Side-chain replacements in a minibinder for a cyclophilin-like protein

The target is a cyclophilin TM1367-like domain-containing protein from Hyphomicrobiaceae, and the sequence shown may be one domain of it. Its site combines tryptophans on strands, glutamates on a helix, and loops bearing both nonpolar and charged side chains.

Target sequence: MPTDILRHRSDPVARRAAAPEATAVQHGPGSRVILIRAGRIELEAALAATATAERIWAALPLFGVAEPWGEAIHVEIPIASGRDRTARLMARPGDICLWSEERRIILPFGPTPISRPGEMRMPAPVNVFATALGDVKVLQGVRVGEKVSLLRRPGEGMRQR

Starting minibinder, 81 residues: MRRRNRYMSLKVMLRAILRRFRRSRRVRRKINRVFDGLSEEDPDLADAVFAVLVLAARAGASDEEAERFADRLYEIVKRRR

The predicted pose of the binder on its target:
Amino acid sequence: MPTDILRHRSDPVARRAAAPEATAVQHGPGSRVILIRAGRIELEAALAATATAERIWAALPLFGVAEPWGEAIHVEIPIASGRDRTARLMARPGDICLWSEERRIILPFGPTPISRPGEMRMPAPVNVFATALGDVKVLQGVRVGEKVSLLRRPGEGMRQR
Amino acid sequence: MRRRNRYMSLKVMLRAILRRFRRSRRVRRKINRVFDGLSEEDPDLADAVFAVLVLAARAGASDEEAERFADRLYEIVKRRR
Repeated sequence: MPTDILRHRSDPVARRAAAPEATAVQHGPGSRVILIRAGRIELEAALAATATAERIWAALPLFGVAEPWGEAIHVEIPIASGRDRTARLMARPGDICLWSEERRIILPFGPTPISRPGEMRMPAPVNVFATALGDVKVLQGVRVGEKVSLLRRPGEGMRQR
Repeated sequence: MRRRNRYMSLKVMLRAILRRFRRSRRVRRKINRVFDGLSEEDPDLADAVFAVLVLAARAGASDEEAERFADRLYEIVKRRR
């Protein structure tokens, strides 16, 4: 008997069943997540919707070596890019950045040698291309010369049919 | 435990600063002179020099102000030789 069909209306509970916004999970369909490894340290990051993020994604996997500078990790990588119009001189917690002019990814987790109190100042305006999904303070354990990789998170190809 | 977090080379710092002063040949020459006196073995001085010049550029320092900063920095670097 299809009488139950007449009761199929969304209700407040539908937020757990219907709306993707209710999942507030890592990222919904279409989201892209990268894995950053530096020695034994792992960090996931969600790609931003920027031209830089598209270039990075297309070039993955990327490899380099860690060059700490203050509370930030620099990694030279072979990516040619222009500066985004949204480039910022000040990083925010969780920003994953490209210093396009020097072809360096910057993973900031606190003050740099040029920061004033309360600042996470980059050496130049940087393109933010991803946001960390975990606590960037783990990067404090990264040592000079550690191998760094940026990879598509395993299973990212599964989001397509 | 050794200081292990200083690895931005003087060449990278210099390139970054010079991009901020493209128009002024005098300023650029003075900045080059400052960096010629720096040593990779004194990273705290290098970081301080970089900070002064980055902040001056960001604050919109005039060419004259930038020259005064570079001249002052040169005297400090020279005394460290």

In the starting model, binder Met8 lies against target Trp69 and Trp99. The binder's first helix covers target Trp99 and Glu102, while its third helix meets target Trp69, Leu89, Pro113, Ile114 and Pro123. All structures and outcomes here are computed, with each verdict drawn from a predicted interface rather than an experiment. Each mutant is made from, and compared with, the reference, which is the best design so far.

The first mutant changes binder alanine 16 to phenylalanine and leucine 55 to glutamine, and is predicted to weaken binding. In the reference, Ala16 on the first helix rests on target Trp99, and Leu55 on the third grazes target Arg121. The mutant cannot be placed reliably, so its contacts are unknown. A ring may crowd the space that suits a methyl group, but the two effects cannot be separated.

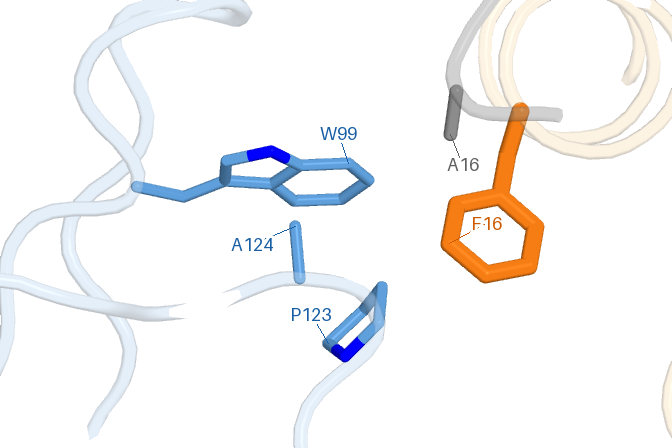
Binder alanine 16 to phenylalanine near target Trp99, Pro123 and Ala124, with the old side chain gray, the new one orange and target residues blue. Throughout, dashed lines are the polar contacts of just the one model drawn; the description keeps to bonds found in a majority of the models.

Changing binder methionine 13 to valine also weakens predicted binding. Met13, on the first helix, only brushes target Trp69, and the mutant has no dependable bound arrangement. Valine is shorter and less suited to a helix, so it may give this segment poorer support.

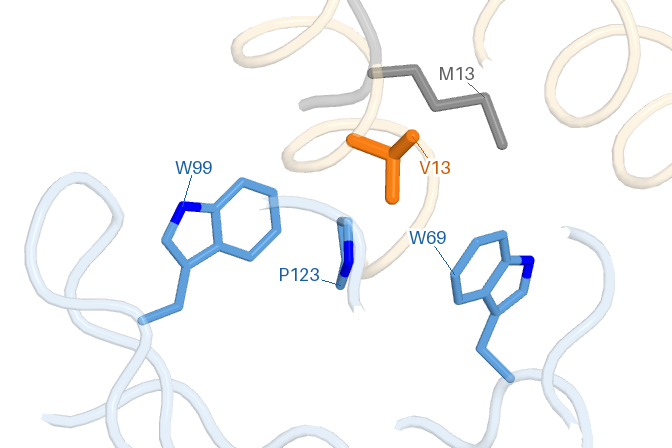
Binder methionine 13 to valine, with target Trp69, Trp99 and Pro123.

Taking binder methionine 13 to glycine is predicted to weaken binding greatly, and the complex is again uncertain. The faint contact with target Trp69 hardly explains so large a loss. Glycine removes the side chain and loosens the backbone, so both results at this position suggest that methionine helps maintain the binder's shape.

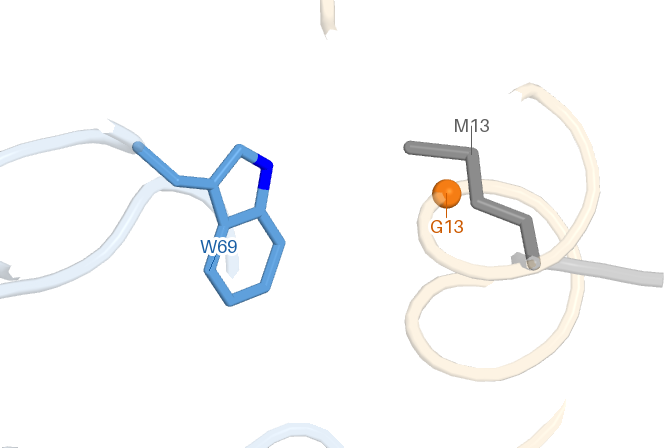
Binder methionine 13 to glycine, beside target Trp69.

The replacement of binder arginine 15 with lysine lowers predicted affinity. Arg15 reaches from the first helix to form a salt bridge with target Glu102, whereas the lysine mutant has no trustworthy placement. Since the charge is preserved, arginine's reach or its broad hydrogen-bonding end group probably matters.

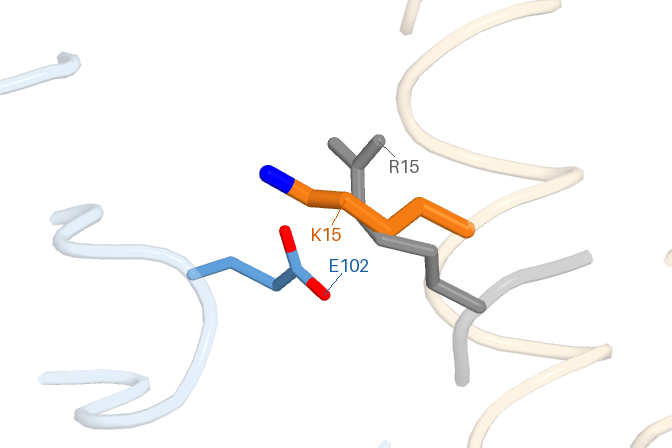
Binder arginine 15 to lysine, with target Glu102.

With binder arginine 19 changed to asparagine, modelled binding is much weaker. One helical turn beyond Arg15, Arg19 lies along target Glu101 and Glu102 and forms a salt bridge with the latter. The new contacts are unresolved, but a short, neutral amide is unlikely to supply the same packing and cannot pair charges.

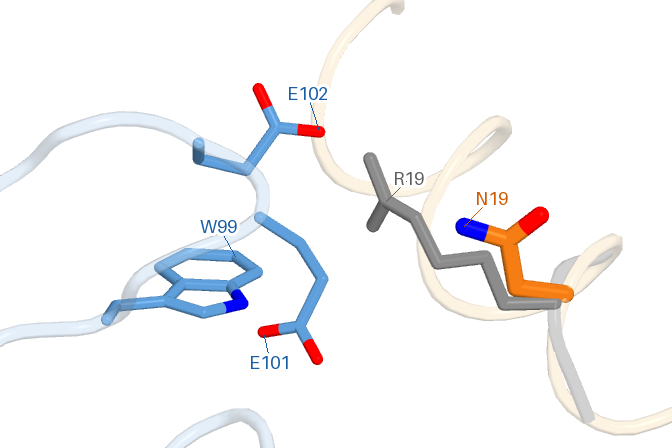
Binder arginine 19 to asparagine, overlaid on the reference pose, with target Trp99, Glu101 and Glu102.

The next mutant combines binder asparagine 5 to phenylalanine with aspartate 47 to glutamine, and is expected to bind more weakly. Asn5, in the opening loop, skims target Pro68. Asp47, on the third helix, hydrogen-bonds to target Trp69 and leans on target Pro113. With no reliable model of this complex, the loss cannot be assigned to either replacement.

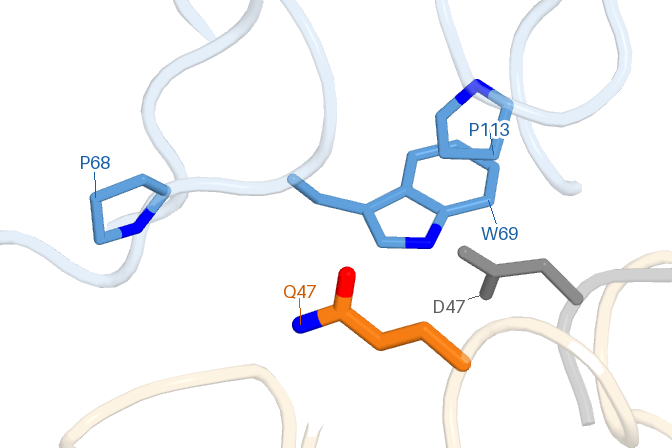
Binder aspartate 47 to glutamine, with target Pro68, Trp69 and Pro113.

Changing binder arginine 4 to leucine is predicted to weaken binding sharply. Arg4 sits in the opening loop without a consistent target partner, and the mutant's placement is uncertain. The contacts do not explain this result, which cautions against assuming that such a residue is free to change.

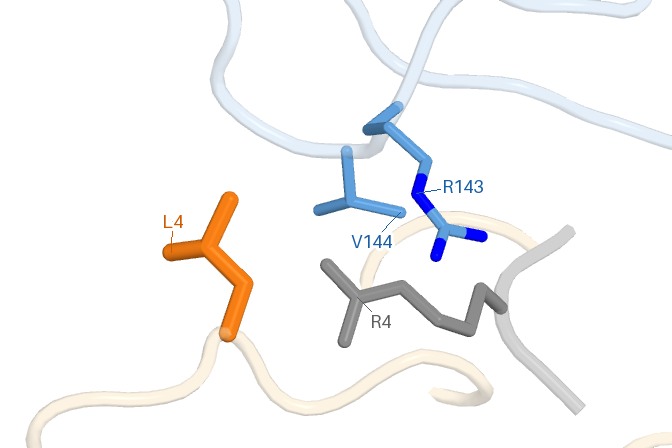
Binder arginine 4 to leucine, overlaid on the reference pose, with target Arg143 and Val144.

Binder methionine 8 to histidine gives weaker predicted binding. From the opening loop, Met8 nestles against target Trp69 and Trp99. Where histidine would sit is unclear, but its rigid, polar ring plausibly fits these aromatic surfaces less well than a flexible, nonpolar chain.

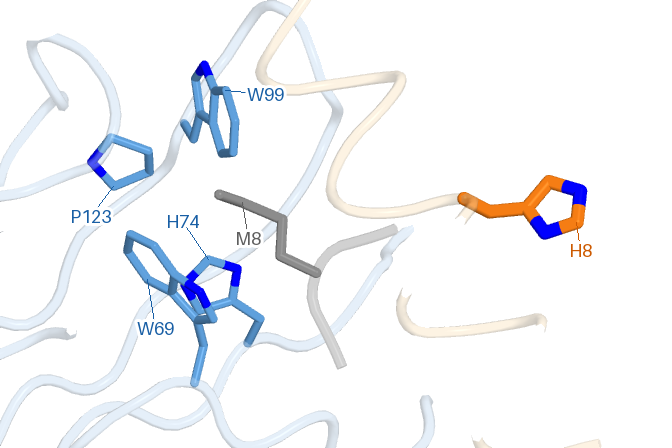
Binder methionine 8 to histidine, overlaid on the reference pose, with target Trp69, His74, Trp99 and Pro123.

When binder valine 12 goes to methionine, predicted affinity falls steeply. Val12, on the first helix, fits against target Trp99 and Glu102, and no convincing complex emerges for the mutant. Both side chains are nonpolar, so the likely problem is shape, with methionine too long for the space.

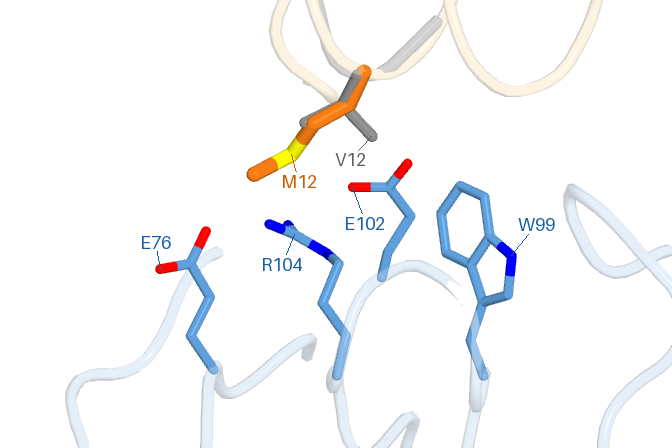
Binder valine 12 to methionine, overlaid on the reference pose, with target Glu76, Trp99, Glu102 and Arg104.

Together, binder tyrosine 7 to tryptophan and aspartate 47 to tyrosine are predicted to weaken binding greatly. The loop residue Tyr7 makes a backbone-to-backbone hydrogen bond with target Pro68, and Asp47 contacts target Trp69 and Pro113. Added bulk at either position could disturb the fit, but the mutant cannot be positioned with confidence and neither change is tested alone.

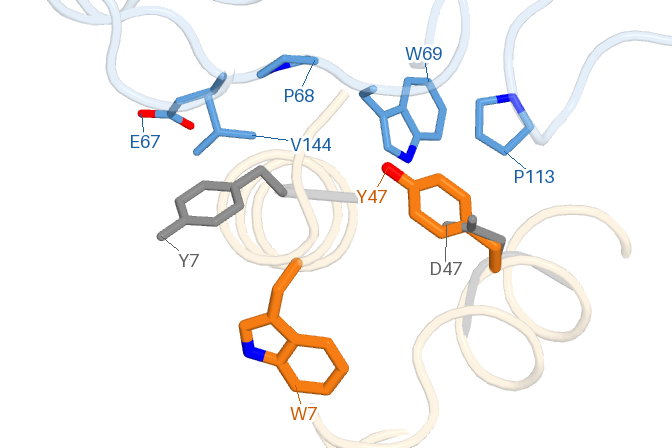
Binder aspartate 47 to tyrosine and tyrosine 7 to tryptophan, overlaid on the reference pose, with target Glu67, Pro68, Trp69, Pro113 and Val144.

Changing binder valine 54 to glutamine is predicted to strengthen binding. Val54, on the third helix, only grazes target Ile114 and Pro123, whereas glutamine hydrogen-bonds to the backbone of Pro123. Binder Tyr7 also gains packing against target Pro68. The longer, polar side chain appears to use a backbone partner that valine cannot. This mutant becomes the reference.

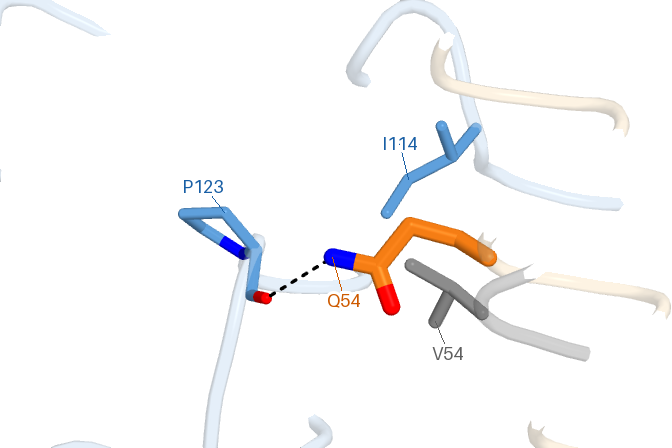
Binder valine 54 to glutamine, with target Ile114 and Pro123.

On this background, binder arginine 19 to lysine weakens modelled binding. Lysine keeps the salt bridge with target Glu102 but loses arginine's packing against target Glu101 and Glu102. Read alongside the asparagine mutant, this suggests that both charge and contact surface count here.

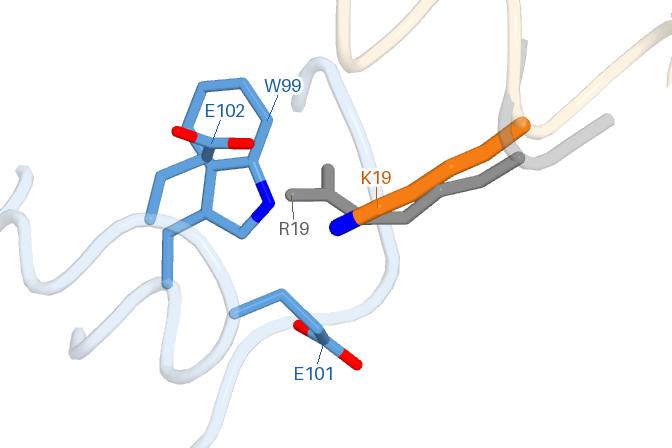
Binder arginine 19 to lysine, with target Trp99, Glu101 and Glu102.

Binder alanine 16 to leucine causes a large drop in predicted affinity. Alanine sits directly against target Trp99, and the leucine mutant yields no credible placement. This single replacement supports the idea, raised by the earlier phenylalanine, that there is little room beside the tryptophan.

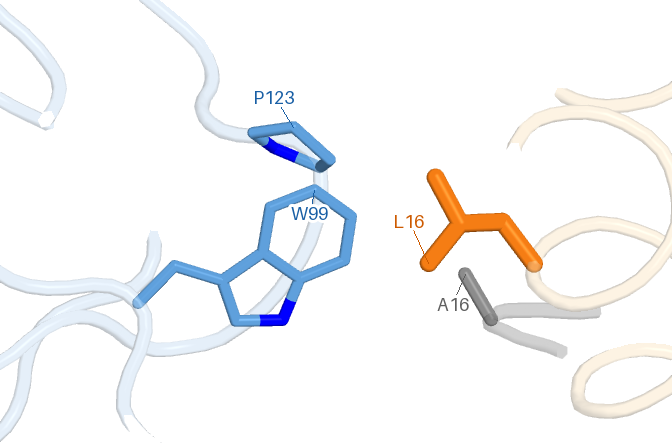
Binder alanine 16 to leucine, with target Trp99 and Pro123.

Taking binder leucine 55 to aspartate is predicted to strengthen binding greatly. In the current reference, leucine merely brushes target Ile114, while aspartate forms salt bridges with target Arg116 and Arg121. The binder shifts, and its Gln54 gains packing against target Leu89 and hydrogen bonds to target Arg121 and the backbone of Met122. Binder Tyr7 loses its packing with target Pro68, as does binder Phe50 with target Trp69. Matching the basic loop with an acid apparently outweighs these losses. The new reference carries Gln54 and Asp55.

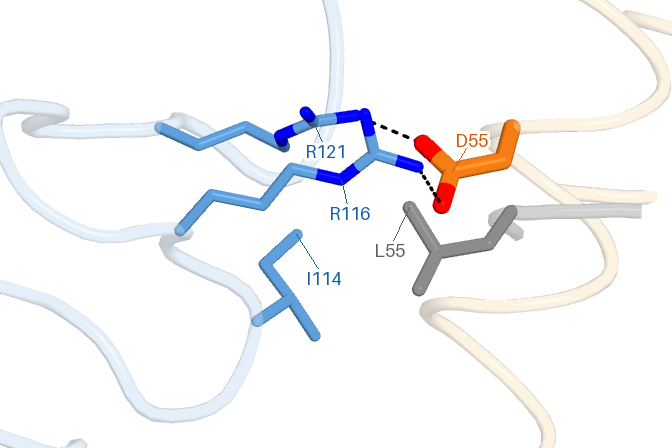
Binder leucine 55 to aspartate, with target Ile114, Arg116 and Arg121.

Changing binder aspartate 47 to valine leaves predicted binding about the same. Valine retains the contact with target Pro113 but gives up the hydrogen bond to target Trp69. That bond seems dispensable in this background, perhaps because nonpolar packing compensates. The reference keeps Asp47.

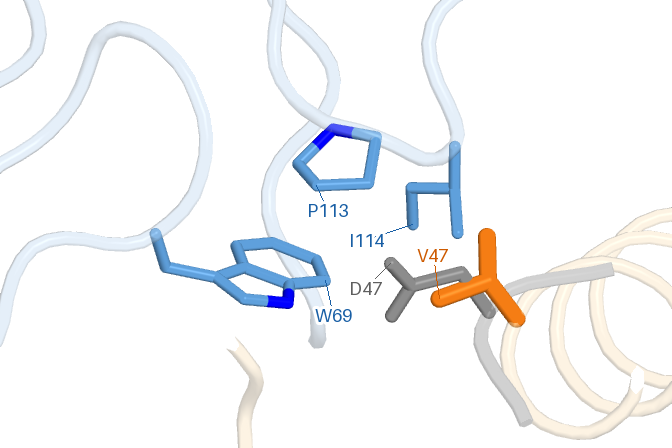
Binder aspartate 47 to valine, with target Trp69, Pro113 and Ile114.

Pairing binder tyrosine 7 to phenylalanine with glutamine 54 to valine lowers predicted affinity. Either ring at position 7 only skims target Pro68 and Trp69. Valine loses glutamine's hydrogen bonds and its packing against target Leu89 and Arg121, leaving light contact with target Ile114, Arg121 and Pro123. As the binder moves, its Arg19 gains a hydrogen bond to the backbone of target Glu101, and its Phe50 returns to target Trp69. Position 54 is the likelier cause of the loss, given its earlier single replacement, though position 7 may contribute.

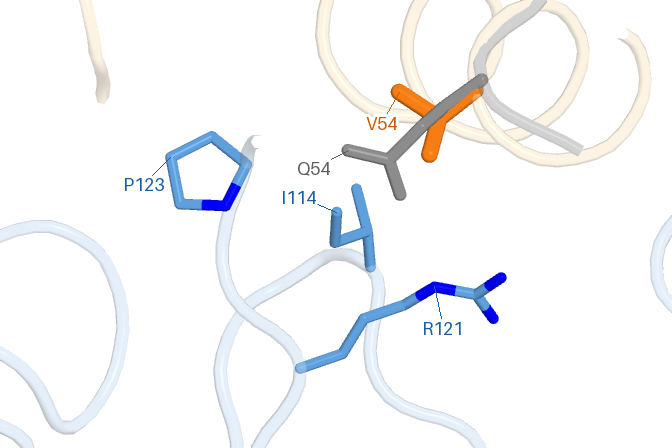
Binder glutamine 54 to valine, with the reference binder overlaid on the new pose, near target Ile114, Arg121 and Pro123.

A mutant with binder alanine 16 to leucine and arginine 58 to lysine is expected to bind far more weakly. Ala16 rests on target Trp99, while Arg58, on the third helix, touches target Leu89 close to the like charge of target Arg121. The new contacts cannot be established. Leucine 16 alone already brings a large predicted loss, so this result says little about lysine 58.

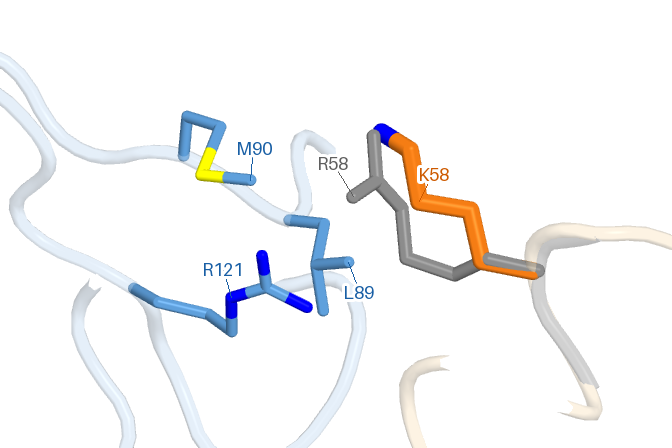
Binder arginine 58 to lysine, overlaid on the reference pose, with target Leu89, Met90 and Arg121.

Changing binder arginine 58 to glutamate and phenylalanine 69 to valine is predicted to strengthen binding. Glutamate keeps the contact with target Leu89 and removes a positive charge beside target Arg121. Binder position 69, on the fourth helix, has no lasting target contact before or after. The binder shifts, bringing its Leu45 and Ala48 against target Ile5 and its Ala51 against target Arg9. Relief of repulsion and altered packing within the binder are both plausible, and neither replacement can take sole credit. Both are carried forward.

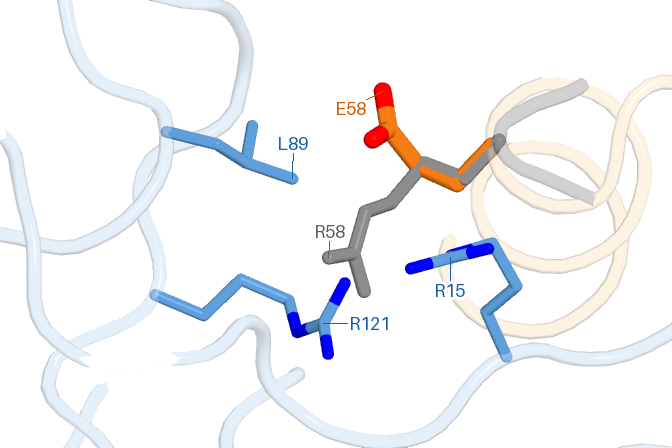
Binder arginine 58 to glutamate, with the previous binder overlaid on the new pose, near target Arg15, Leu89 and Arg121.

This mutant is the best of the series, with a confidently modelled interface and far stronger predicted binding than the start. It carries valine 54 to glutamine, leucine 55 to aspartate, arginine 58 to glutamate and phenylalanine 69 to valine.

Final sequence: MRRRNRYMSLKVMLRAILRRFRRSRRVRRKINRVFDGLSEEDPDLADAVFAVLQDAAEAGASDEEAERVADRLYEIVKRRR

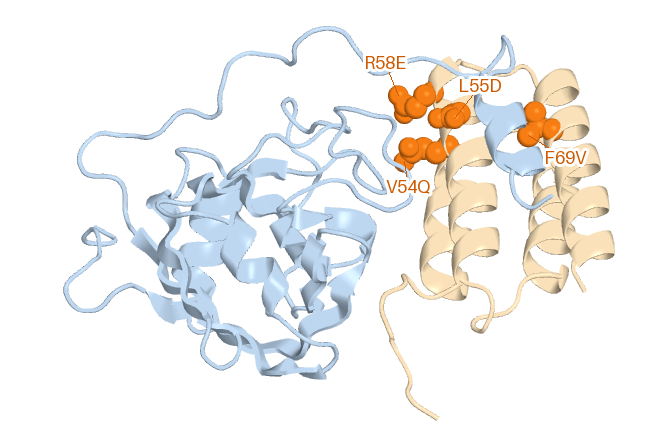
The whole final complex, with the target pale blue, the binder pale orange and side chains that differ from the start as orange spheres.

Around the target's tryptophans, the predictions favor nonpolar binder side chains of closely matched size: flexible methionine at 8, compact valine at 12 and small alanine at 16. Opposite target Glu102, they favor arginine at binder positions 15 and 19, where lysine is a poorer substitute. Binder Arg4 and Met13 are worth keeping despite little direct contact, while position 47 accepts aspartate or valine.

Along the third helix, binder Phe50 and Ala51 cover target Ile114. The predictions favor glutamine at binder position 54 to hydrogen-bond with the target backbone, and aspartate at 55, which in the final model pairs with target Arg9, Arg116 and Arg121. Binder Glu58 and Val69 are supported only as a pair. The final model also gathers binder Leu45, Ala48, Val52, Leu73 and Ile76 around target Ile5, and bridges binder Arg72 to target Asp11, although no mutant tests these positions. Overall, the predictions favor a binder that avoids extra bulk beside target Trp99, preserves its first helix, and presents acidic and hydrogen-bonding side chains to the target's arginine-bearing loop.